# Editing a nanobody against a bacterial alpha/beta hydrolase

The target is a bacterial alpha/beta hydrolase: MRFRAAEWHIDPHKIGVLGFSAGGHLVAATSVHFDKRLYADVDAADKVSCRPDFAVALYPGHLSVKAGSLDLTPDIASHITPQTPPTFLLQNENDNVDTIWDSLTYYAALIKVHVPVEFHSYAEGGHAFGLRRTKYPATAWPQLVEIWLQTIGMTSN

The starting nanobody, numbered sequentially along its chain: QVQLQESGGGSVQAGGSLRLSCVASGSTDSILMMDWYRQAPGKQRELVAGIFFLTTKNYGDFVKGRFTISRDNAKNTVYLQMDSLKPEDTAVYYCAARVLGDGGELGRYWGHGTQVTVSS

Co-folded model of the target and the binder:
């Protein structure tokens, strides 16, 4: 099975994880399970169990126990701590593949433990837009992530 | 799928400059980030520079200040400007891309590499 999350190195000493849809769930799971290997081999993750320095989850699924619930799935809920990395979330309200309750629930939980978190939700734009640029504001997410990384000190320029 | 073709390698004297290019073809709208790596004989492949979209850039510690990564979206091309080259920079340079698939999966694609040789 192909990973839907990827590690990338903003500089040699800073590691982020990013994922879309089911890969967004993997980003959350990785963010709370530092001692597990959830990815294919890449640099730092291959050698040690290590915390990502930041996380980006786009239209993630399977974080809430069900639509309409603010209860996280037990695996995620039991492992959220203040050491969970700074997180960027984006999901549209009209997502009919993975419910908006997934991002809402995770966002609320991160706030409760004082993890820095930024959440963008828009009324329309659906699911799985990826890197396609449209007039829907959700498709500007790459620019929003770049600005966010600057605000949390992950990038200097 | 994405295909990457590097060019611009060659031989230069120490202190010289080279500009590498990597042209992407295929599903280029799905490229999330592009990177340059290098591998010298007997060494591990190491990150030289990366670019997230157009503006966010990173560099390996050993090349900061001497190399500049840039991207021309209209030509689906990423560049590595290498100045003040040293013999230690002798290596095969590879272009890499992280690509978003139809199902949301991320794949990594590599070019064939281009040789850079720096003489003292």
């Amino acid at each position: 099975m192909r990973f839907r999350a990827a590690e990338w190195h903003i500089d040699p000493h800073k590691i982020g994880v990013l994922g879309f849809s089911a890969g967004g769930h993997l980003v959350a799971a990785t963010s709370v399970h530092f001692d597990k290997r959830l990815y294919a081999d890449v640099d730092a993750a291959d050698k040690v169990s290590c915390r990502p320095d930041f996380a980006v989850a786009l239209y993630p699924g399977h974080l809430s126990v069900k639509a309409g619930s603010l209860d996280l799935t037990p695996d995620i809920a039991s492992h959220i701590t203040p050491q969970t990395p700074p997180t960027f979330l984006l999901q549209n309200e009209n997502d009919n593949v993975d419910t908006i309750w997934d991002s809402l629930t995770y966002y609320a939980a991160l706030i409760k433990v004082h993890v820095p978190v930024e959440f963008h939700s828009y009324a329309e734009g659906g699911h799985a837009f990826g890197l396609r640029r449209t007039k829907y504001p959700a498709t500007a997410w790459p620019q929003l992530v770049e600005i966010w990384l600057q605000t949390i000190g992950m990038t200097s320029n | 799928q994405v295909q990457l073709q590097e060019s611009g390698g060659g031989s230069v004297q120490a202190g010289g400059s080279l500009r590498l290019s990597c042209v992407a073809s295929g599903s280029t709208d799905s490229i999330l980030m592009m990177d340059w790596y290098r591998q010298a004989p007997g060494k591990q492949r190491e990150l030289v520079a990366g670019i997230f979209f157009l503006t966010t850039k990173n560099y390996g510690d050993f090349v900061k200040g001497r190399f500049t990564i840039s991207r021309d979206n209209a030509k689906n091309t990423v560049y590595l400007q290498m100045d003040s080259l040293k013999p230690e920079d002798t290596a095969v340079y590879y272009c890499a891309a992280r690509v978003l698939g139809d199902g949301g999966e991320l794949g990594r694609y590599w070019g064939h590499g281009t040789q850079v040789t720096v003489s003292s």

All structures and binding outcomes here are computed predictions; none has been measured.

## Design 1: T56K and G107A

The binder's Thr56, in CDR2, hydrogen-bonds to target Glu146 through both backbone and side chain, while Gly107 in CDR3 has no stable partner. With lysine and alanine, computed binding goes down and no reliable pose emerges. Lysine might have paired with the glutamate, but no such benefit shows. The starting sequence remains the working design.

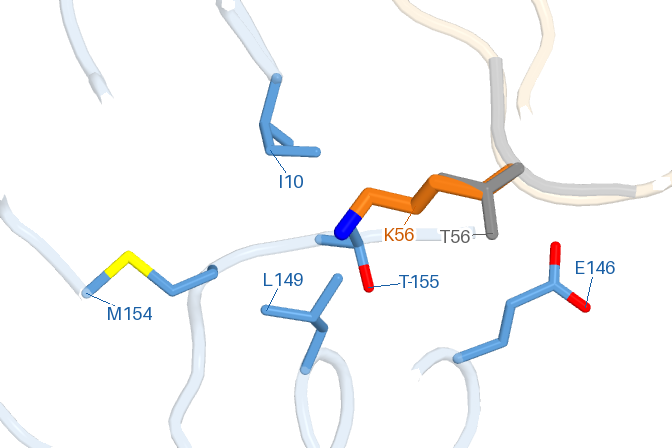
T56K near target Ile10 and Glu146, with the old side chain gray, the new one orange and target residues blue. The close-ups each come from a single predicted structure, whose polar contacts are dashed; the text counts only contacts that most of the models share.

## Design 2: F52L and F53M

In CDR2, Phe52 grazes target Glu146, and Phe53 rests against target Trp141 and Pro142. Replacing both rings sends computed binding down and leaves the pose uncertain. Flat aromatic faces may fit this surface better than aliphatic chains.

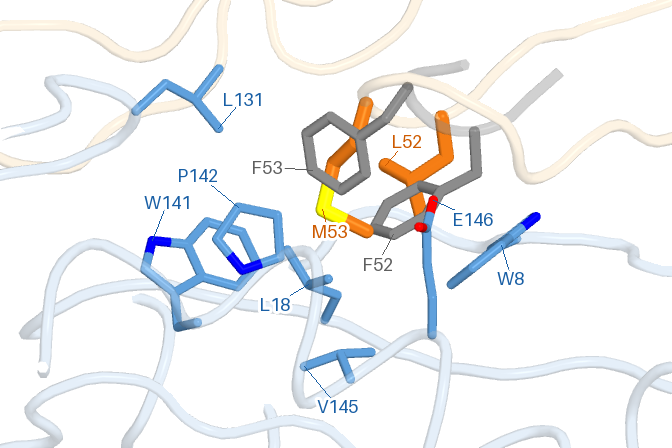
F52L and F53M beside target Trp141, Pro142 and Glu146.

## Design 3: F52D and T56D

Aspartates replace Phe52 and Thr56, both within reach of target Glu146. Computed binding goes down, without a dependable pose. Repulsion between the new carboxylates and that glutamate is a plausible cause.

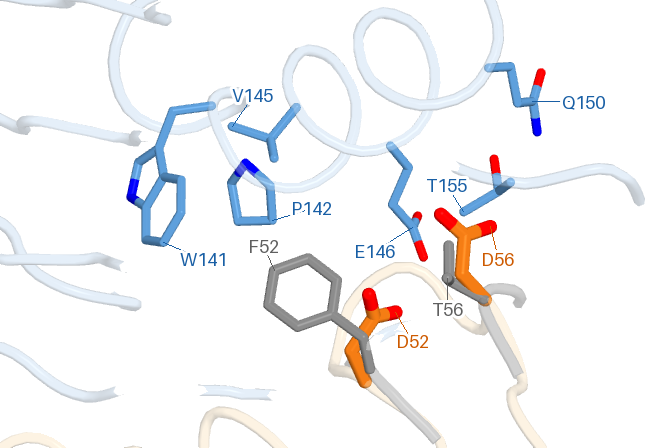
F52D and T56D around target Val145 and Glu146.

## Design 4: F52V and G103S

Phe52, at the edge of target Glu146, becomes valine, and CDR3's Gly103, whose backbone hydrogen-bonds to target Arg4, becomes serine. Computed binding goes down. The nanobody cannot be placed with confidence, so the contacts offer no explanation.

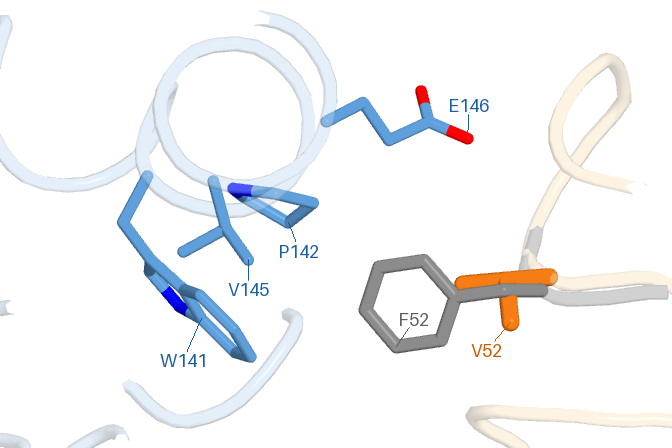
F52V near target Trp141 and Glu146.

## Design 5: G103Q

Glutamine replaces Gly103, the backbone partner of target Arg4. Computed binding is essentially unchanged. Gln103 finds no lasting contact, while binder Leu32 picks up target Trp141, perhaps offsetting the lost bond. The edit is not kept.

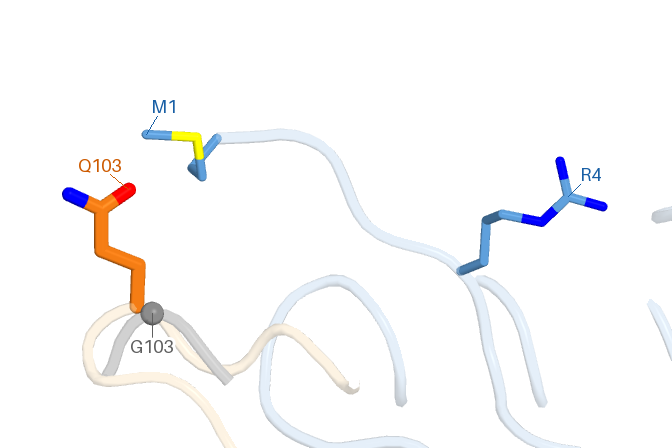
G103Q with target Met1 and Arg4.

## Design 6: G103D and G104N

This design changes adjacent CDR3 glycines: Gly103, bonded to target Arg4, and Gly104, which brushes target Arg4 and Phe20. Computed binding goes up sharply, and both edits enter the working design.

Asp103 forms a salt bridge with target Arg2. Asn104 lies against target Phe20 and Ser21 and hydrogen-bonds to the target's Tyr59. Elsewhere, binder Arg98 and Arg108 gain salt bridges to target Asp43, and Leu32 reaches target Trp141. Replacing flexible glycines with polar side chains may settle the whole loop, though neither edit can be credited alone.

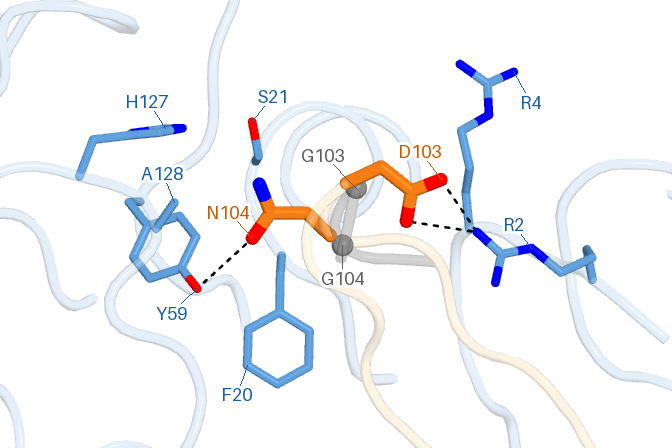
G103D and G104N among target Arg2, Phe20, Ser21 and Tyr59.

## Design 7: T56I

Isoleucine keeps the branched shape of Thr56 but lacks the hydroxyl that bonds to target Glu146. Computed binding goes up, and the edit is carried forward. Ile56 trades the hydrogen bonds for packing against target Ile10, Glu146 and Thr155, while binder Leu32 gains target Leu18 and binder Leu54 gains target Pro142. Despite its glutamate, this site seems to reward nonpolar contact, perhaps because exposed hydrogen bonds must compete with water.

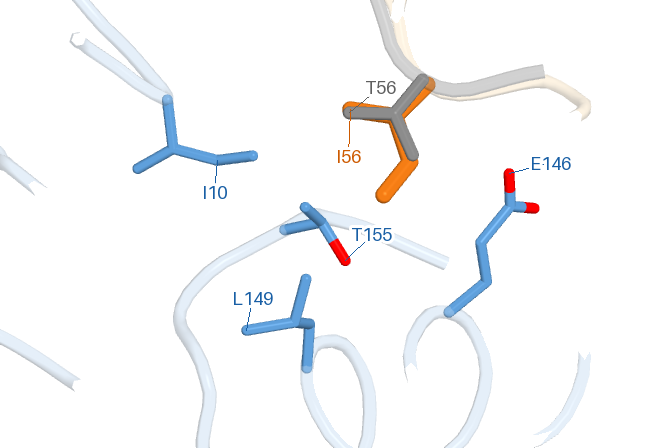
T56I among target Ile10, Glu146 and Thr155.

## Design 8: Y59M and D103E

The binder's Tyr59, in CDR2, only skims target Pro12, while Asp103 pairs with target Arg2. With methionine and glutamate, computed binding goes down steeply and no convincing pose remains. The charge is preserved, so the cause may be glutamate's extra length, the missing tyrosine ring, or both.

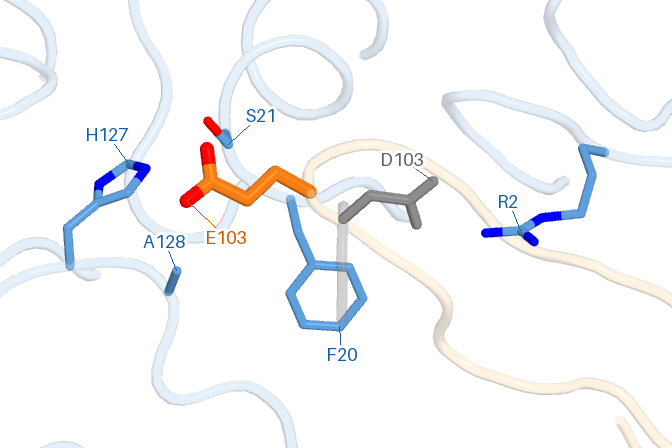
D103E near target Arg2 and Phe20.

## Design 9: N58H and R98P

Asn58 in CDR2 hydrogen-bonds to the backbone of target His9 and touches Ile10 and Asp11. Arg98 in CDR3 bonds to the backbone of target Glu7 and pairs with Asp43. Editing both drives computed binding far down, with the pose unresolved. Proline cannot reproduce arginine's bonds and may distort the loop; histidine may also miss asparagine's geometry.

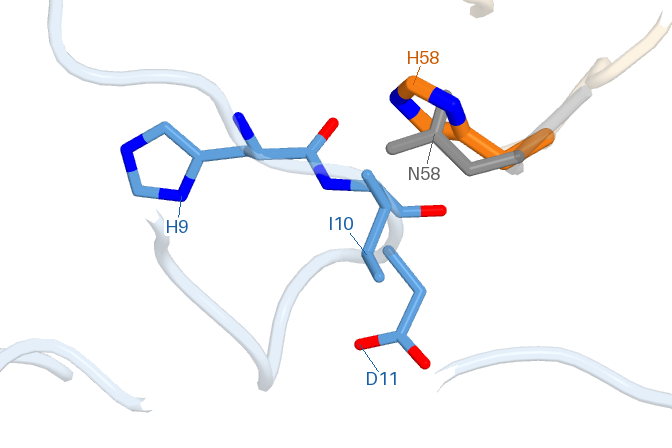
N58H beside target His9, Ile10 and Asp11.

## Design 10: L54W and D103Y

Leu54 in CDR2 sits against target Pro142, Gln143 and Glu146, bonding to the last through its backbone, and Asp103 holds target Arg2. Computed binding goes down a long way with these aromatics.

Trp54 merely grazes target Arg133, and Tyr103 has no steady partner. Neighboring contacts rearrange: binder Phe53, for example, leaves target Leu18 and Val145 for Pro142. The lost salt bridge and a displaced CDR2 could both contribute.

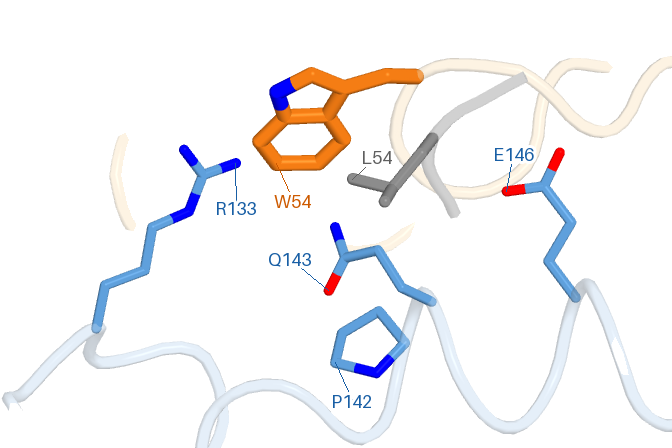
L54W with target Arg133, Pro142, Gln143 and Glu146.

## Design 11: F53G and N58S

In the working design, Phe53 contacts target Trp8, Leu18, Trp141, Val145 and Glu146, and Asn58 bonds to the backbone of target His9. Shrinking both takes computed binding far down, leaving no trustworthy pose. Glycine probably leaves a hydrophobic patch uncovered, and serine may be too short for the hydrogen bond.

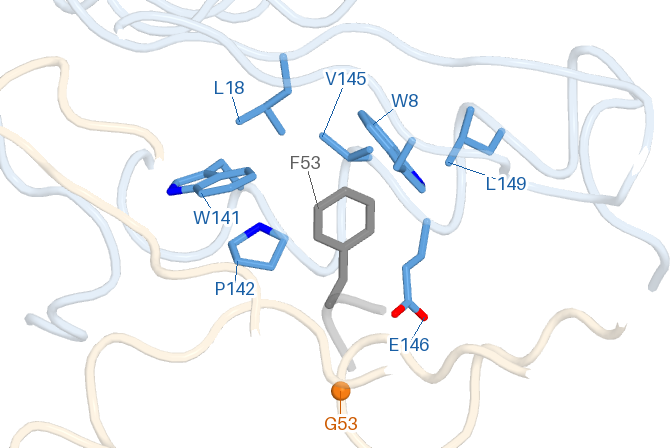
F53G among target Trp8, Leu18, Trp141 and Val145.

## Design 12: D29W and T55K

Asp29 in CDR1 lightly touches target Leu131; Thr55 in CDR2 bonds to target Glu146 through backbone and hydroxyl. Computed binding goes down. Trp29 makes no more of Leu131, and Lys55 keeps only the backbone bond, suggesting that charge does not replace a well-placed hydroxyl. Binder Leu32 also loses target Leu18, and framework Asp61 loses its bond to target His13.

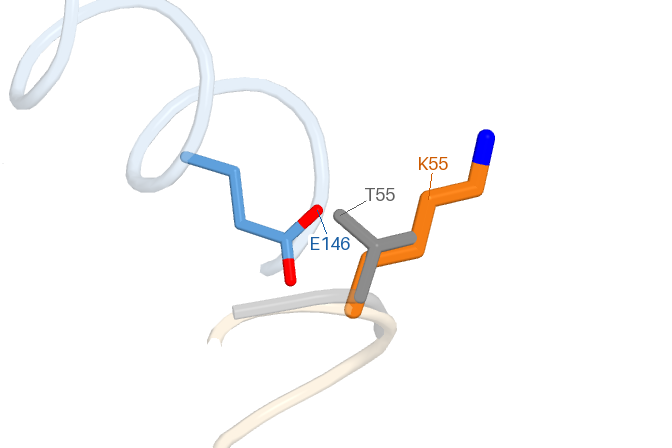
T55K beside target Glu146.

## Design 13: F52Y and Y59E

Binder Phe52 now leans on target Trp8, and binder Tyr59 skims target Pro12. With tyrosine and glutamate, computed binding goes down markedly and the placement becomes uncertain. Burying a hydroxyl at 52 could be costly, as could removing a ring that may support CDR2.

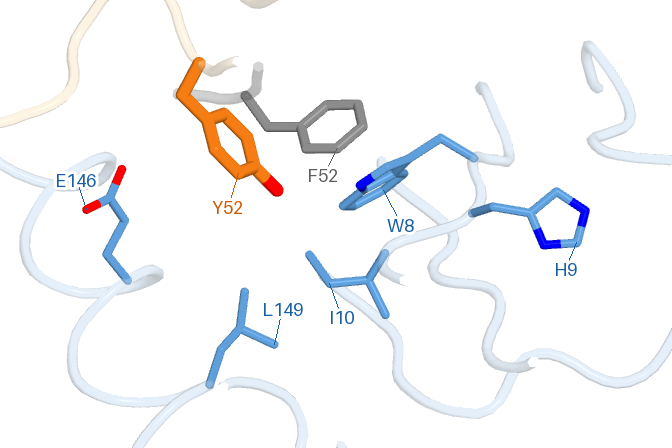
F52Y near target Trp8, Ile10 and Glu146.

## Design 14: Y59F and R108K

Binder Tyr59 has only its glancing contact with target Pro12, whereas Arg108 in CDR3 bonds backbone to backbone with target Met1 and pairs with Asp43. These conservative edits bring computed binding down.

Phe59 still skims Pro12, and Lys108 keeps both interactions while adding target Phe3. Binder Leu32 loses target Leu18, but otherwise the contacts do little to explain the decline.

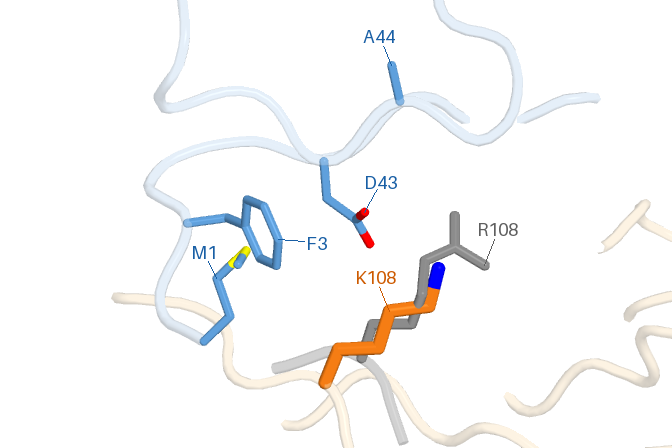
R108K with target Met1, Phe3 and Asp43.

## Design 15: L106T and G107F

In CDR3, Leu106 pairs its backbone with target Phe3 and covers Ala5 and Ala6, while Gly107 brushes target Met1 and Arg2. Computed binding goes down heavily, and no secure pose is found. Threonine offers less nonpolar surface, and a ring at 107 may crowd the backbone pairing.

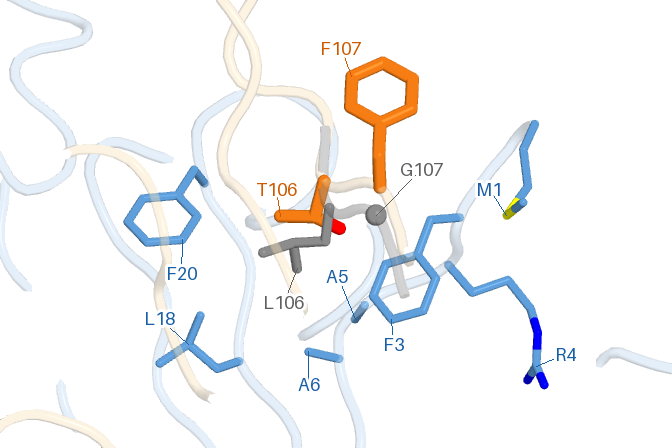
L106T and G107F along target Met1, Phe3, Ala5 and Ala6.

## Design 16: L32V and Y59N

Leu32 in CDR1 nestles against target Leu18, Leu131 and Trp141; binder Tyr59 just reaches target Pro12. Shortening both sends computed binding far down, with no clear pose. Valine may fall short of the hydrophobic patch, although losing the tyrosine could matter as much.

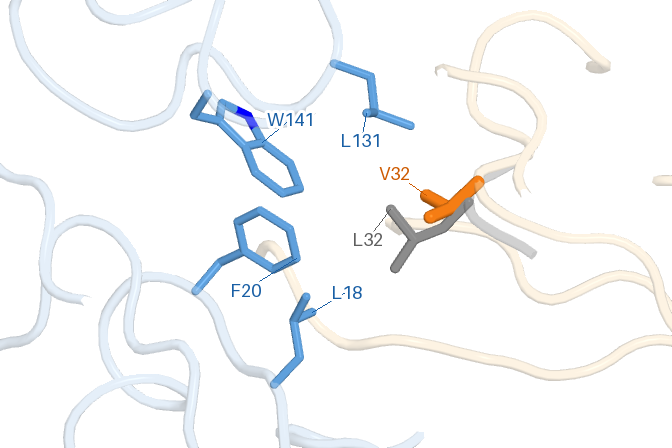
L32V among target Leu18, Phe20, Leu131 and Trp141.

## Design 17: I56Y

Tyrosine replaces Ile56, which fits against target Ile10, Glu146 and Thr155. From this edit alone, computed binding goes down sharply. There is no reliable pose to inspect, but the ring is probably too large for a site that accommodates threonine and prefers isoleucine.

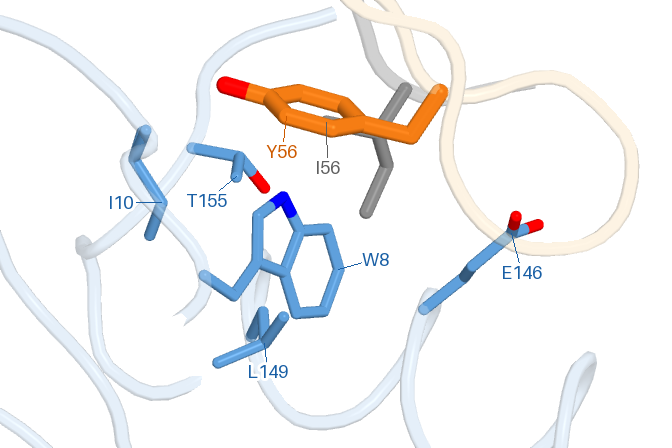
I56Y near target Ile10, Glu146 and Thr155.

## Design 18: M33F and L106I

Met33 in CDR1 rests on target Trp8, and Leu106 runs along target Phe3, Ala5 and Ala6. Computed binding goes up, and both edits are kept.

Phe33 and Ile106 retain the same partners, but the surrounding packing shifts. Binder Phe52 gains target Trp141 and Pro142, Leu32 exchanges target Leu18 for Phe20, and Phe53 releases target Trp8 and Leu18. A ring may suit the tryptophan, and beta-branched isoleucine may favor the extended backbone; their contributions cannot be separated.

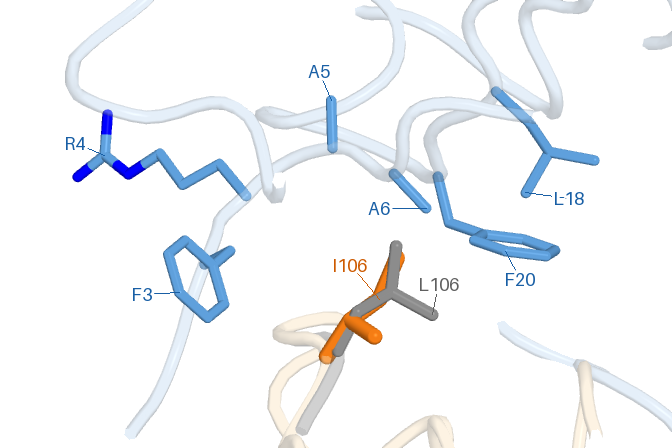
L106I along target Phe3, Ala5 and Ala6.

## What this target wants from a binder

The best design is design 18, carrying M33F, T56I, G103D, G104N and L106I, with computed binding far above the start.

Its sequence: QVQLQESGGGSVQAGGSLRLSCVASGSTDSILFMDWYRQAPGKQRELVAGIFFLTIKNYGDFVKGRFTISRDNAKNTVYLQMDSLKPEDTAVYYCAARVLGDDNEIGRYWGHGTQVTVSS

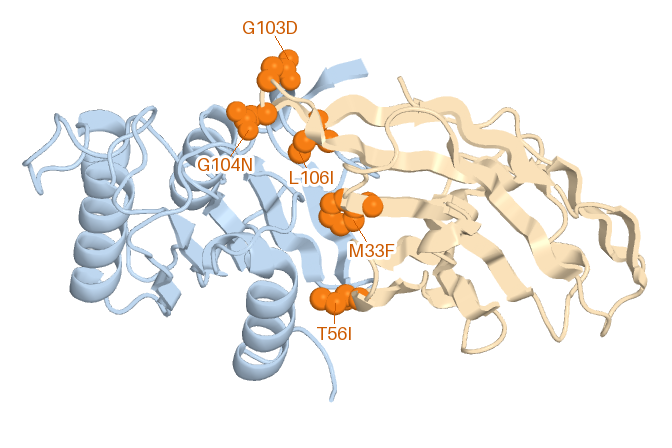
The final complex, with the target pale blue, the binder pale orange and side chains changed from the start as orange spheres.

The predictions favor a hydrophobic center. Binder Leu32, Phe33, Phe52, Phe53 and Leu100 together cover target Trp8, Phe20, Leu131, Trp141 and Pro142. Alongside them, position 56 does best with a branched nonpolar side chain against target Ile10 and Glu146.

Around that center, they favor well-placed polar groups: binder Asp103 and Glu105 at target Arg2, Arg98 and Arg108 at target Asp43, and Asn104 against target Phe20 and Ser21. The target's N-terminal backbone takes hydrogen bonds from the binder's Asn58 and Arg98 side chains and its Ile106 and Arg108 backbones.

The predictions disfavor tyrosine at 56. Less certainly, because the edits came in pairs, they disfavor new charges in CDR2, replacing its phenylalanines, bulky rings at 54 or 107, and smaller side chains at 32 or 106. Every design that replaces the binder's Tyr59 also loses computed binding, so a residue with little target contact is not necessarily free to change.